# Mutating a minibinder against a GCN5-related N-acetyltransferase

The target is a GCN5-related N-acetyltransferase from Bacillota: MNENYRIARLNIDSIKKYGALDLVWKIFEEFEAPDYPDEGIEEFRKFLDFETIKQKISRNEMFFWGCFSGDAIVGVIAARQPCHISLLFVNKEHHRRGIGRELFHTVTSFYAAAGIHQEITVHSSPYAVEVYHKLGFVDTDTEQLLNGIRFTPMKYILR

The starting minibinder is: DDQEVYDEIVAFLKKYNDPDARYLRKLFSKLFLMIGRGDDEKAIEKNKNKAISYYYKLKKERQ

A model of the two together, with the target as the first chain:
Amino acid sequence: MNENYRIARLNIDSIKKYGALDLVWKIFEEFEAPDYPDEGIEEFRKFLDFETIKQKISRNEMFFWGCFSGDAIVGVIAARQPCHISLLFVNKEHHRRGIGRELFHTVTSFYAAAGIHQEITVHSSPYAVEVYHKLGFVDTDTEQLLNGIRFTPMKYILR
Amino acid sequence: DDQEVYDEIVAFLKKYNDPDARYLRKLFSKLFLMIGRGDDEKAIEKNKNKAISYYYKLKKERQ
């Protein structure tokens, strides 16, 4: 990752201040939503509701980290308990700079230190499968279809 | 701001591995096991406070 970027945990105040959820929605709407059924789009909108996210963070059910270029948030990763990647979104104008890898590495370092987790899981979109493979994820099943949404379940072994 | 304290604990545990640090690791690990299982919220809060309090005790001793 270039020296002009920094990664920091996001709390409720910084998620709001830097528009972290707005960044995620903007990327999803532009690049992923066209391939989703309406129900899937609405499910994702509900998932990104600020009060819902606030409650999950307050209960330690979700952890968020952001990548910043100056004062601008340019990438977001979120994990839910017990150890599942819920979101990994990087502004397309900042792709191929190691941001996704450094966001993910931050998550692996945190969960490895907790000492009880053996793996991190994700449900990858068809497009993101190659990205997760390059991060060291392996498929745990073939691509699934649920309510019109395609995903590949994958895992990453901690250590 | 619990999660910022968790980040401090992680940094501490990467730096130290003496018996007191290992006990802190045990408390921290138990906290995350409880969260992942969906244990009772009051029990989780009690164990969280125990881990955080012990961390601050060790931090103060090592200044």

All structures and effects on binding here are computed, and none has been measured.

1. The first mutant combines L13Y, S29V and L33M. On binder helix 1, L13 grazes target A113; on helix 2, S29 hydrogen-bonds to the backbone of target A114 and L33 rests against target I116. Predicted binding is far weaker, with no reliable placement of the binder. Valine cannot make serine's side-chain hydrogen bond, which may contribute, but any of the three mutations could be responsible.

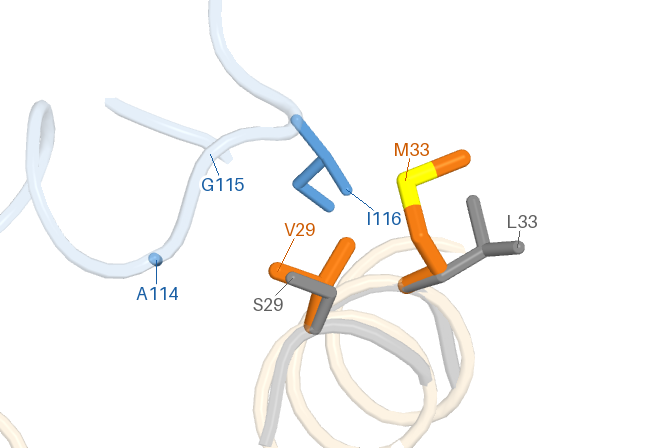
S29V and L33M overlaid on the parent's pose near target A114, G115 and I116, with old side chains gray, new ones orange and target residues blue. Dashes in these pictures mark polar contacts in a single prediction; some don't hold up in repeat predictions, and the text doesn't count them.

2. Next come Y6H, K14N and G36L. Binder Y6 lies against target N60, F63 and F110 and hydrogen-bonds to N60, while K14 brushes target S109 and G36 brushes target Q81 and P82. Computed binding goes down sharply, leaving the binder's position uncertain. Histidine may be too small and polar to cover the two target phenylalanines, though its effect is not isolated.

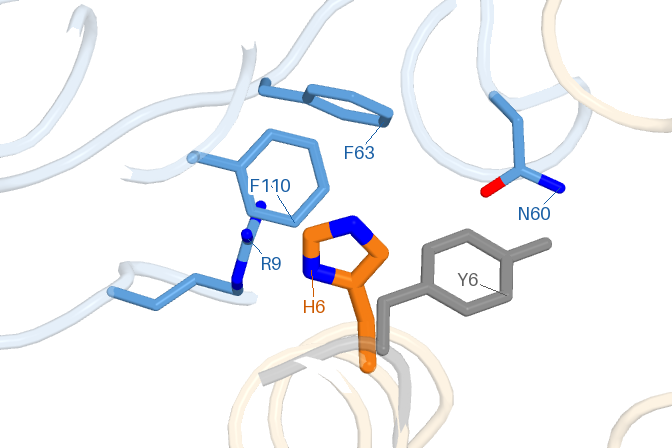
Y6H overlaid near target N60, F63 and F110.

3. F32Q alone replaces a helix 2 ring that sits against target F63, F110 and A114. It is predicted to destabilize the complex severely, and no convincing bound arrangement emerges. A polar amide is probably a poor substitute for a ring on this hydrophobic patch.

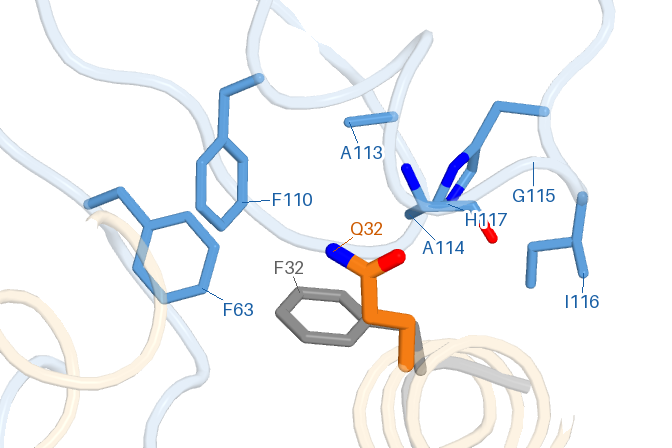
F32Q overlaid near target F63, F110 and A114.

4. This mutant carries D7N, K14R and F28M. In the parent, D7 forms a salt bridge with target R9, K14 skims target S109, and F28 contacts target F110 and A114. Predicted binding is much weaker, and the interface cannot be modelled reliably. Losing the negative charge, the aromatic ring or both could account for it.

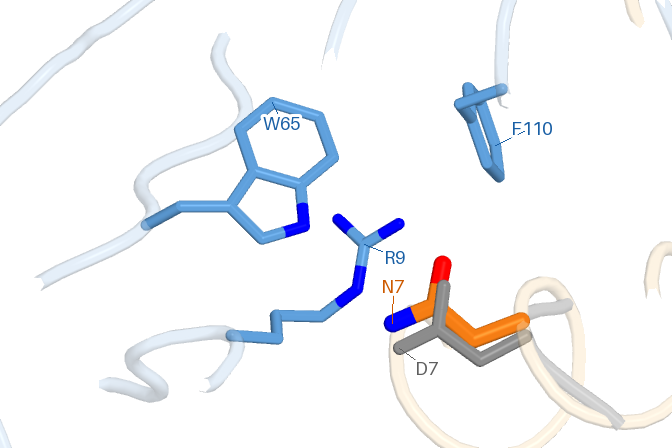
D7N overlaid near target R9, W65 and F110.

5. L33T shortens the binder side chain that leans on target I116. Computed binding goes down steeply, without a trustworthy pose. Threonine offers less hydrophobic reach, but its β-branched shape also suits helices poorly, so the cause may lie in helix 2 itself rather than in this contact.

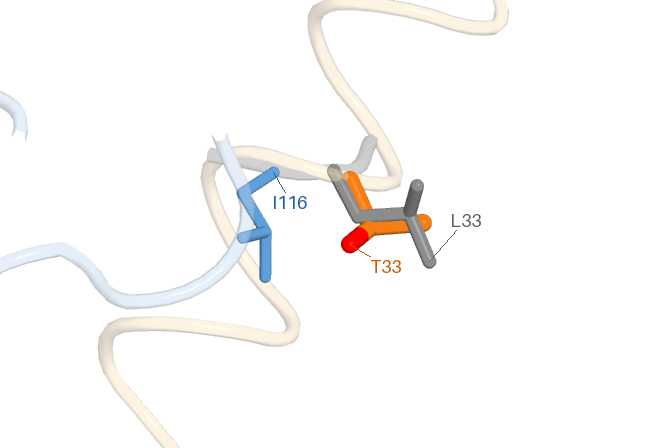
L33T overlaid near target I116.

6. F32R puts arginine in place of the binder ring facing target F63, F110 and A114. The mutation is predicted to destabilize the complex greatly, and the binder finds no clear seat. Burying a charge among these nonpolar residues is likely to be costly.

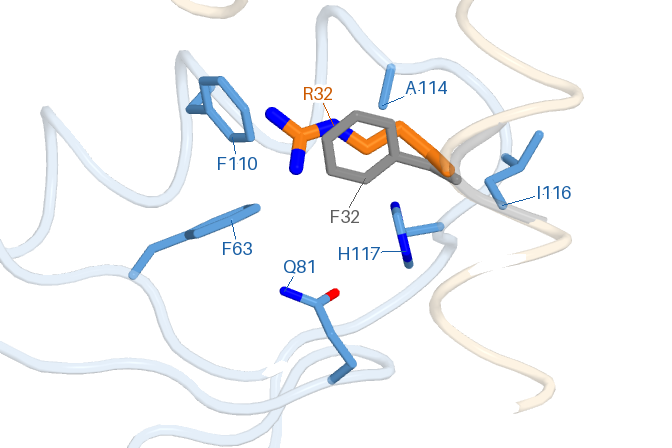
F32R overlaid near target F63, F110 and A114.

7. R25Q changes a helix 2 arginine that only grazes target A113. Predicted binding is stronger, and this mutant becomes the parent. Q25 hydrogen-bonds to the backbone of target A113, suggesting that the shorter, neutral amide fits better against the end of that target helix.

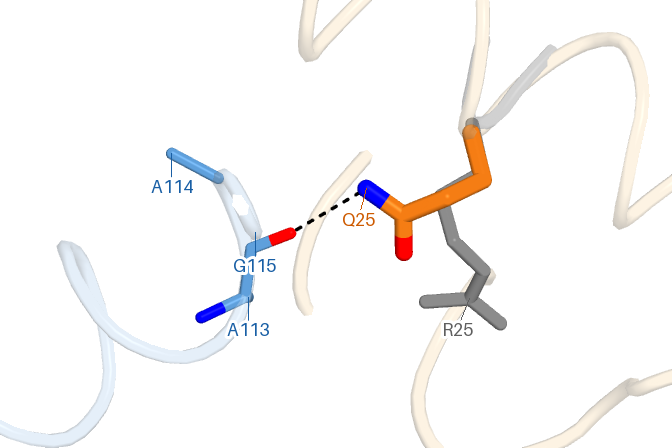
R25Q with target A113, A114 and G115.

8. E4D, F32Y and E41H arrive together. In the new parent, E4 hydrogen-bonds to target N11, F32 contacts target F63, F110, A114 and H117, and E41 on helix 3 forms a salt bridge with target R59. Computed binding goes down a long way, with no dependable pose. A hydroxyl on the hydrophobic patch would echo the other polar replacements of F32, but the accompanying mutations may also matter.

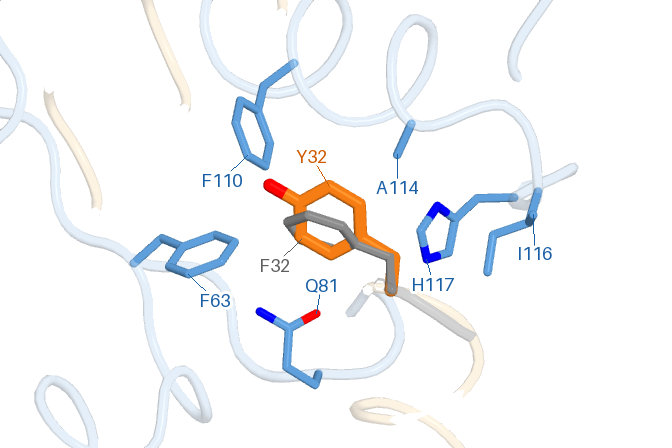
F32Y overlaid near target F63, F110, A114 and H117.

9. Q3F, V10A and L13P all fall in helix 1. Binder Q3 hydrogen-bonds to target R9, N60 and the backbone of I57 and M62, and also touches F63. Binder V10 meets target F110 and A113, and L13 brushes that same alanine. Predicted binding is far weaker, and the docking is uncertain. Phenylalanine cannot replace the amide's hydrogen bonds, alanine covers less surface and proline tends to break helices, so each is a plausible cause.

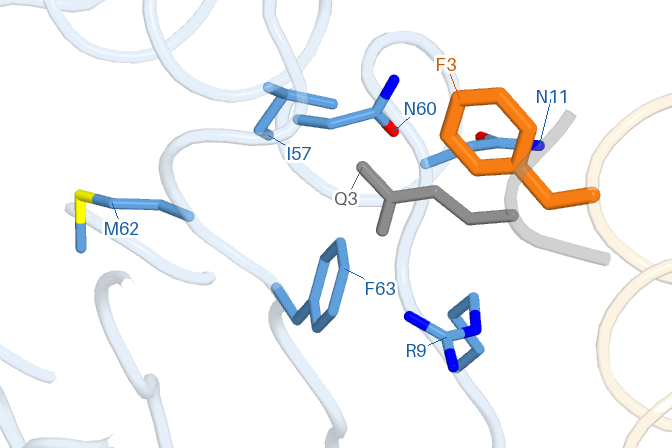
Q3F overlaid near target R9, I57, N60 and M62.

10. Q3R, Y6E and S29T alter the binder's glutamine by target R9 and N60, its ring on target F63 and F110, and its serine bonded to the target A114 backbone. Together they are predicted to destabilize the complex badly, leaving no credible interface. A carboxylate facing two phenylalanines seems unfavorable, and arginine may not fit the glutamine's site.

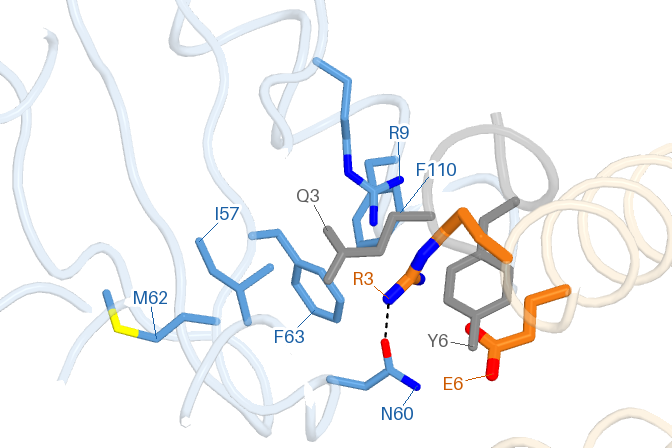
Q3R and Y6E with target R9, N60, F63 and F110.

11. The mutations here are E4F, Q25N and I35M. Binder E4 hydrogen-bonds to target N11, Q25 bonds to the target A113 backbone, and I35 lies against target N60 and Q81. Computed binding goes down heavily, and no pose is well supported. Asparagine may fall short of the backbone that glutamine reaches, although the other two changes cannot be excluded.

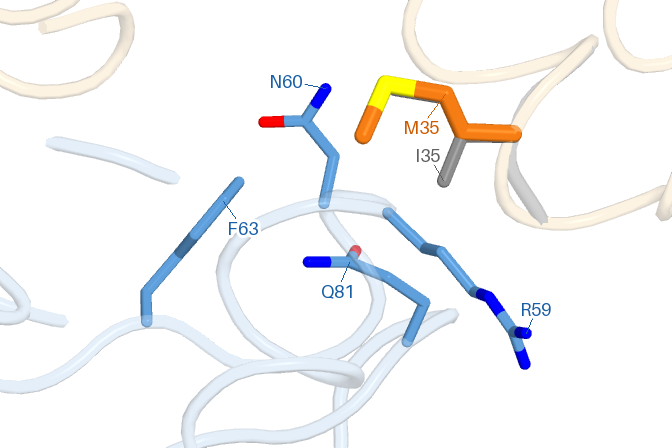
I35M overlaid near target N60 and Q81.

12. This mutant has L31Y, L33E and N47Q. Of these binder positions only L33, against target I116, makes a steady contact. Predicted binding is much stronger, and all three carry forward. Y31 now hydrogen-bonds to target N60, E33 only skims target P82, I116 and Q118, and Q47 stays off the interface. Elsewhere, binder D2 and K14 gain hydrogen bonds to target N60 and S109 respectively, while Q3 loses its backbone bond to target R9 and S29 its bond to target A114. The added bonds around N60 may explain the gain, and leucine at binder position 33 is apparently dispensable in this combination.

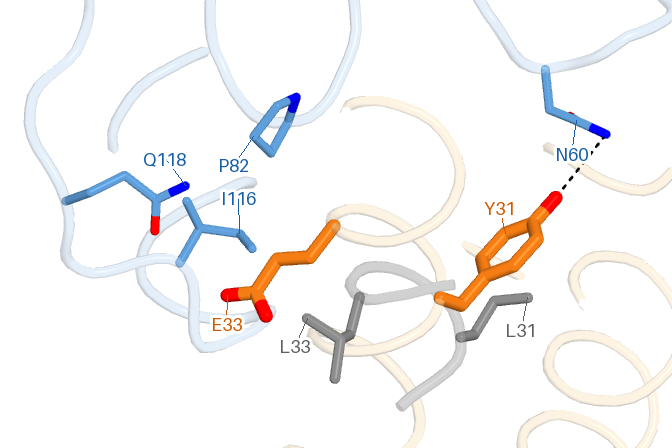
L33E and L31Y with target N60, P82, I116 and Q118.

13. V10A trims the binder valine that rests on target F110. This is predicted to destabilize the complex severely, and the binder can no longer be placed with confidence. The two lost methyl groups probably fill space beside the target ring that alanine leaves empty.

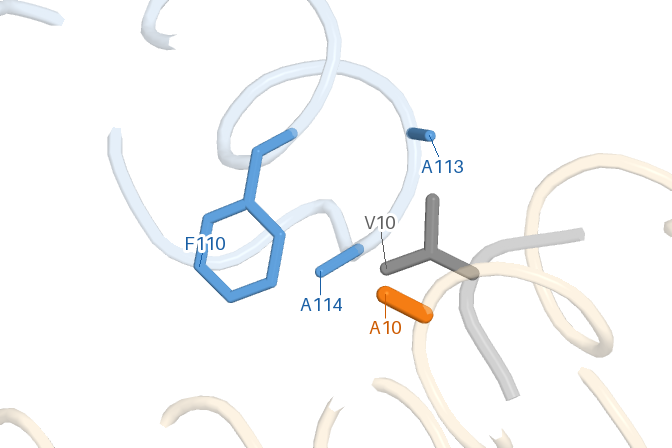
V10A with target F110, A113 and A114.

14. L13H, Y31R and E41D follow. Binder L13 lightly touches target A113 and A114, Y31 hydrogen-bonds to target N60, and E41 pairs with target R59. Computed binding goes down markedly, with no reliable model of the interface. Losing the tyrosine's bond is one possible reason, but the three effects cannot be separated.

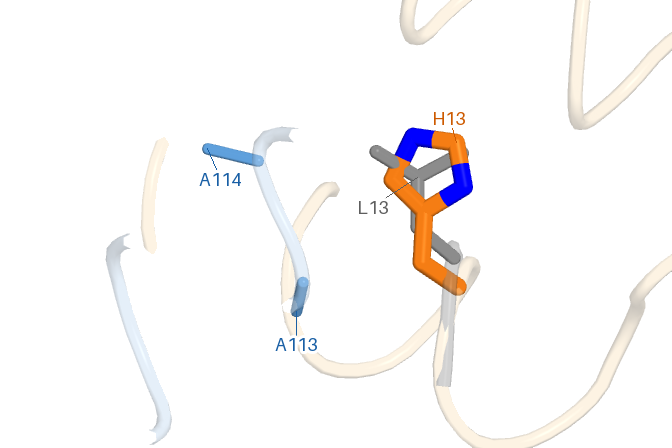
L13H overlaid near target A113 and A114.

15. The next mutant combines D1E, Y6F and E41K. In the parent, D1 grazes target N11, Y6 lies on target N60, F63 and F110 without its earlier hydrogen bond, and E41 forms the salt bridge to target R59. Computed binding goes up sharply, making this the new parent. E1 and F6 keep their predecessors' contacts. Binder Q3 gains a hydrogen bond to target N60, while F28 and F32 add contacts with target F110 and P82 respectively. Shedding a hydroxyl with no target partner may let the rings settle more closely. K41, however, puts a positive charge beside target R59, a contact that does not explain the gain.

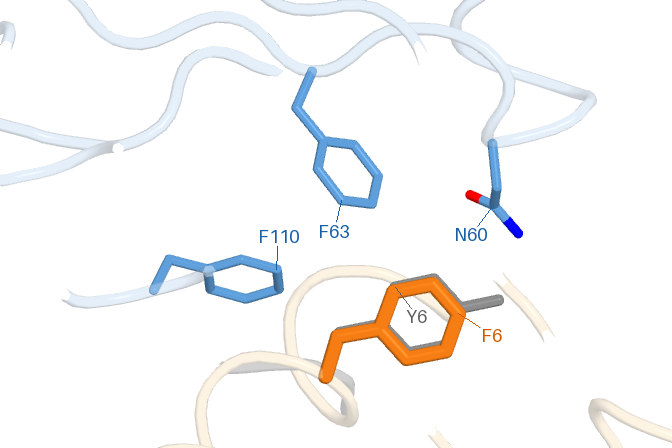
Y6F with target N60, F63 and F110.

16. Q3L, Q25F and K41H replace two glutamines and the lysine near target R59. Binder Q3 hydrogen-bonds to target R9, N60 and the I57 backbone, and Q25 to the target A113 backbone. Predicted binding is far weaker. All three new residues still touch the target: L3 at R9, N11 and F63, F25 at A113 through G115, and H41 at R59. The glutamines' hydrogen bonds are gone, though, and binder D7, F28 and F32 lose packing against target R9, F110 and P82 respectively. Nonpolar contact seems not to compensate for those polar anchors.

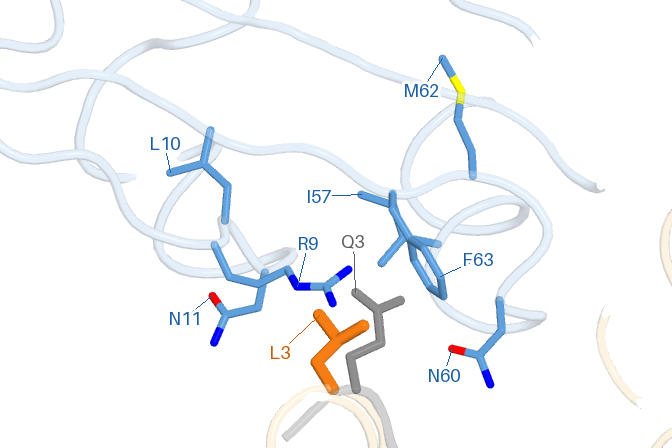
Q3L with target R9, N11, I57, N60 and F63.

17. E1W, F6M and L13P change the binder's terminal residue near target N11, its ring on target N60, F63 and F110, and its leucine skimming target A113 and A114. The set is predicted to destabilize the complex greatly, and the bound geometry is unresolved. Proline may disrupt helix 1, and methionine lacks the ring's flat face.

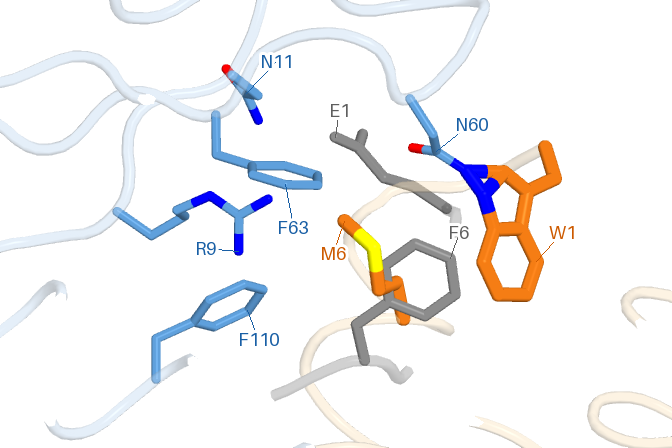
F6M and E1W overlaid near target N11, N60, F63 and F110.

18. S29A removes the hydroxyl from a binder serine that now rests against target G115. Predicted binding is essentially unchanged, and the parent is kept. A29 holds that contact and makes a backbone-to-backbone hydrogen bond with target A114, so the hydroxyl appears to add little here.

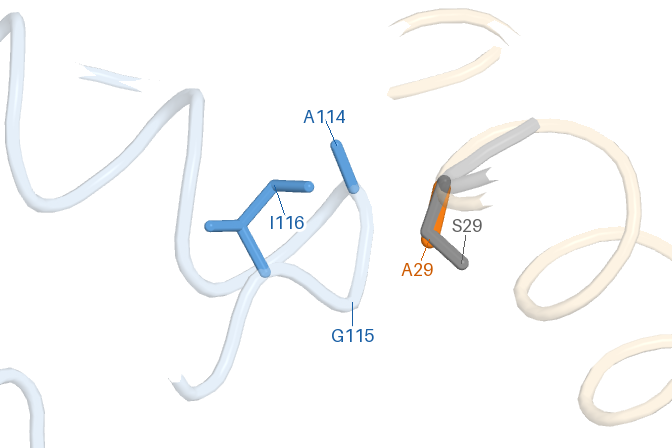
S29A with target A114, G115 and I116.

The best design is mutant 15, which carries D1E, Y6F, R25Q, L31Y, L33E, E41K and N47Q. Its interface is modelled with confidence, and its predicted binding is far stronger than that of the starting design.

Its sequence is: EDQEVFDEIVAFLKKYNDPDARYLQKLFSKYFEMIGRGDDKKAIEKQKNKAISYYYKLKKERQ

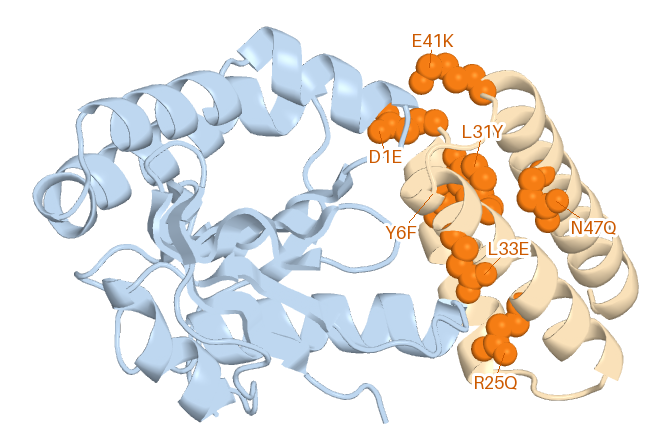
The final complex, with the target pale blue, the binder pale orange and side chains that differ from the start as orange spheres.

The predictions favor a binder that covers target F63, F110, A113 and A114 with hydrophobic side chains, here F6, V10, F28 and F32. Single mutations make the clearest case for a nonpolar ring at binder position 32 and more bulk than alanine at position 10.

Around that patch they favor polar partners. Binder Q25 bonds to the target A113 backbone and is the only improvement shown in isolation. Less directly supported are binder Q3 and D7 at target R9, binder D2, Q3 and Y31 at target N60, and binder K14 at target S109. Serine and alanine serve about equally at binder position 29, and a salt bridge to target R59 appears optional.

The changes to avoid in the binder are polar or charged residues at 32, alanine at 10 and threonine at 33. Combined mutants also suggest avoiding proline within helix 1, polar replacements for the ring at 6, and hydrophobic replacements for Q3 and Q25.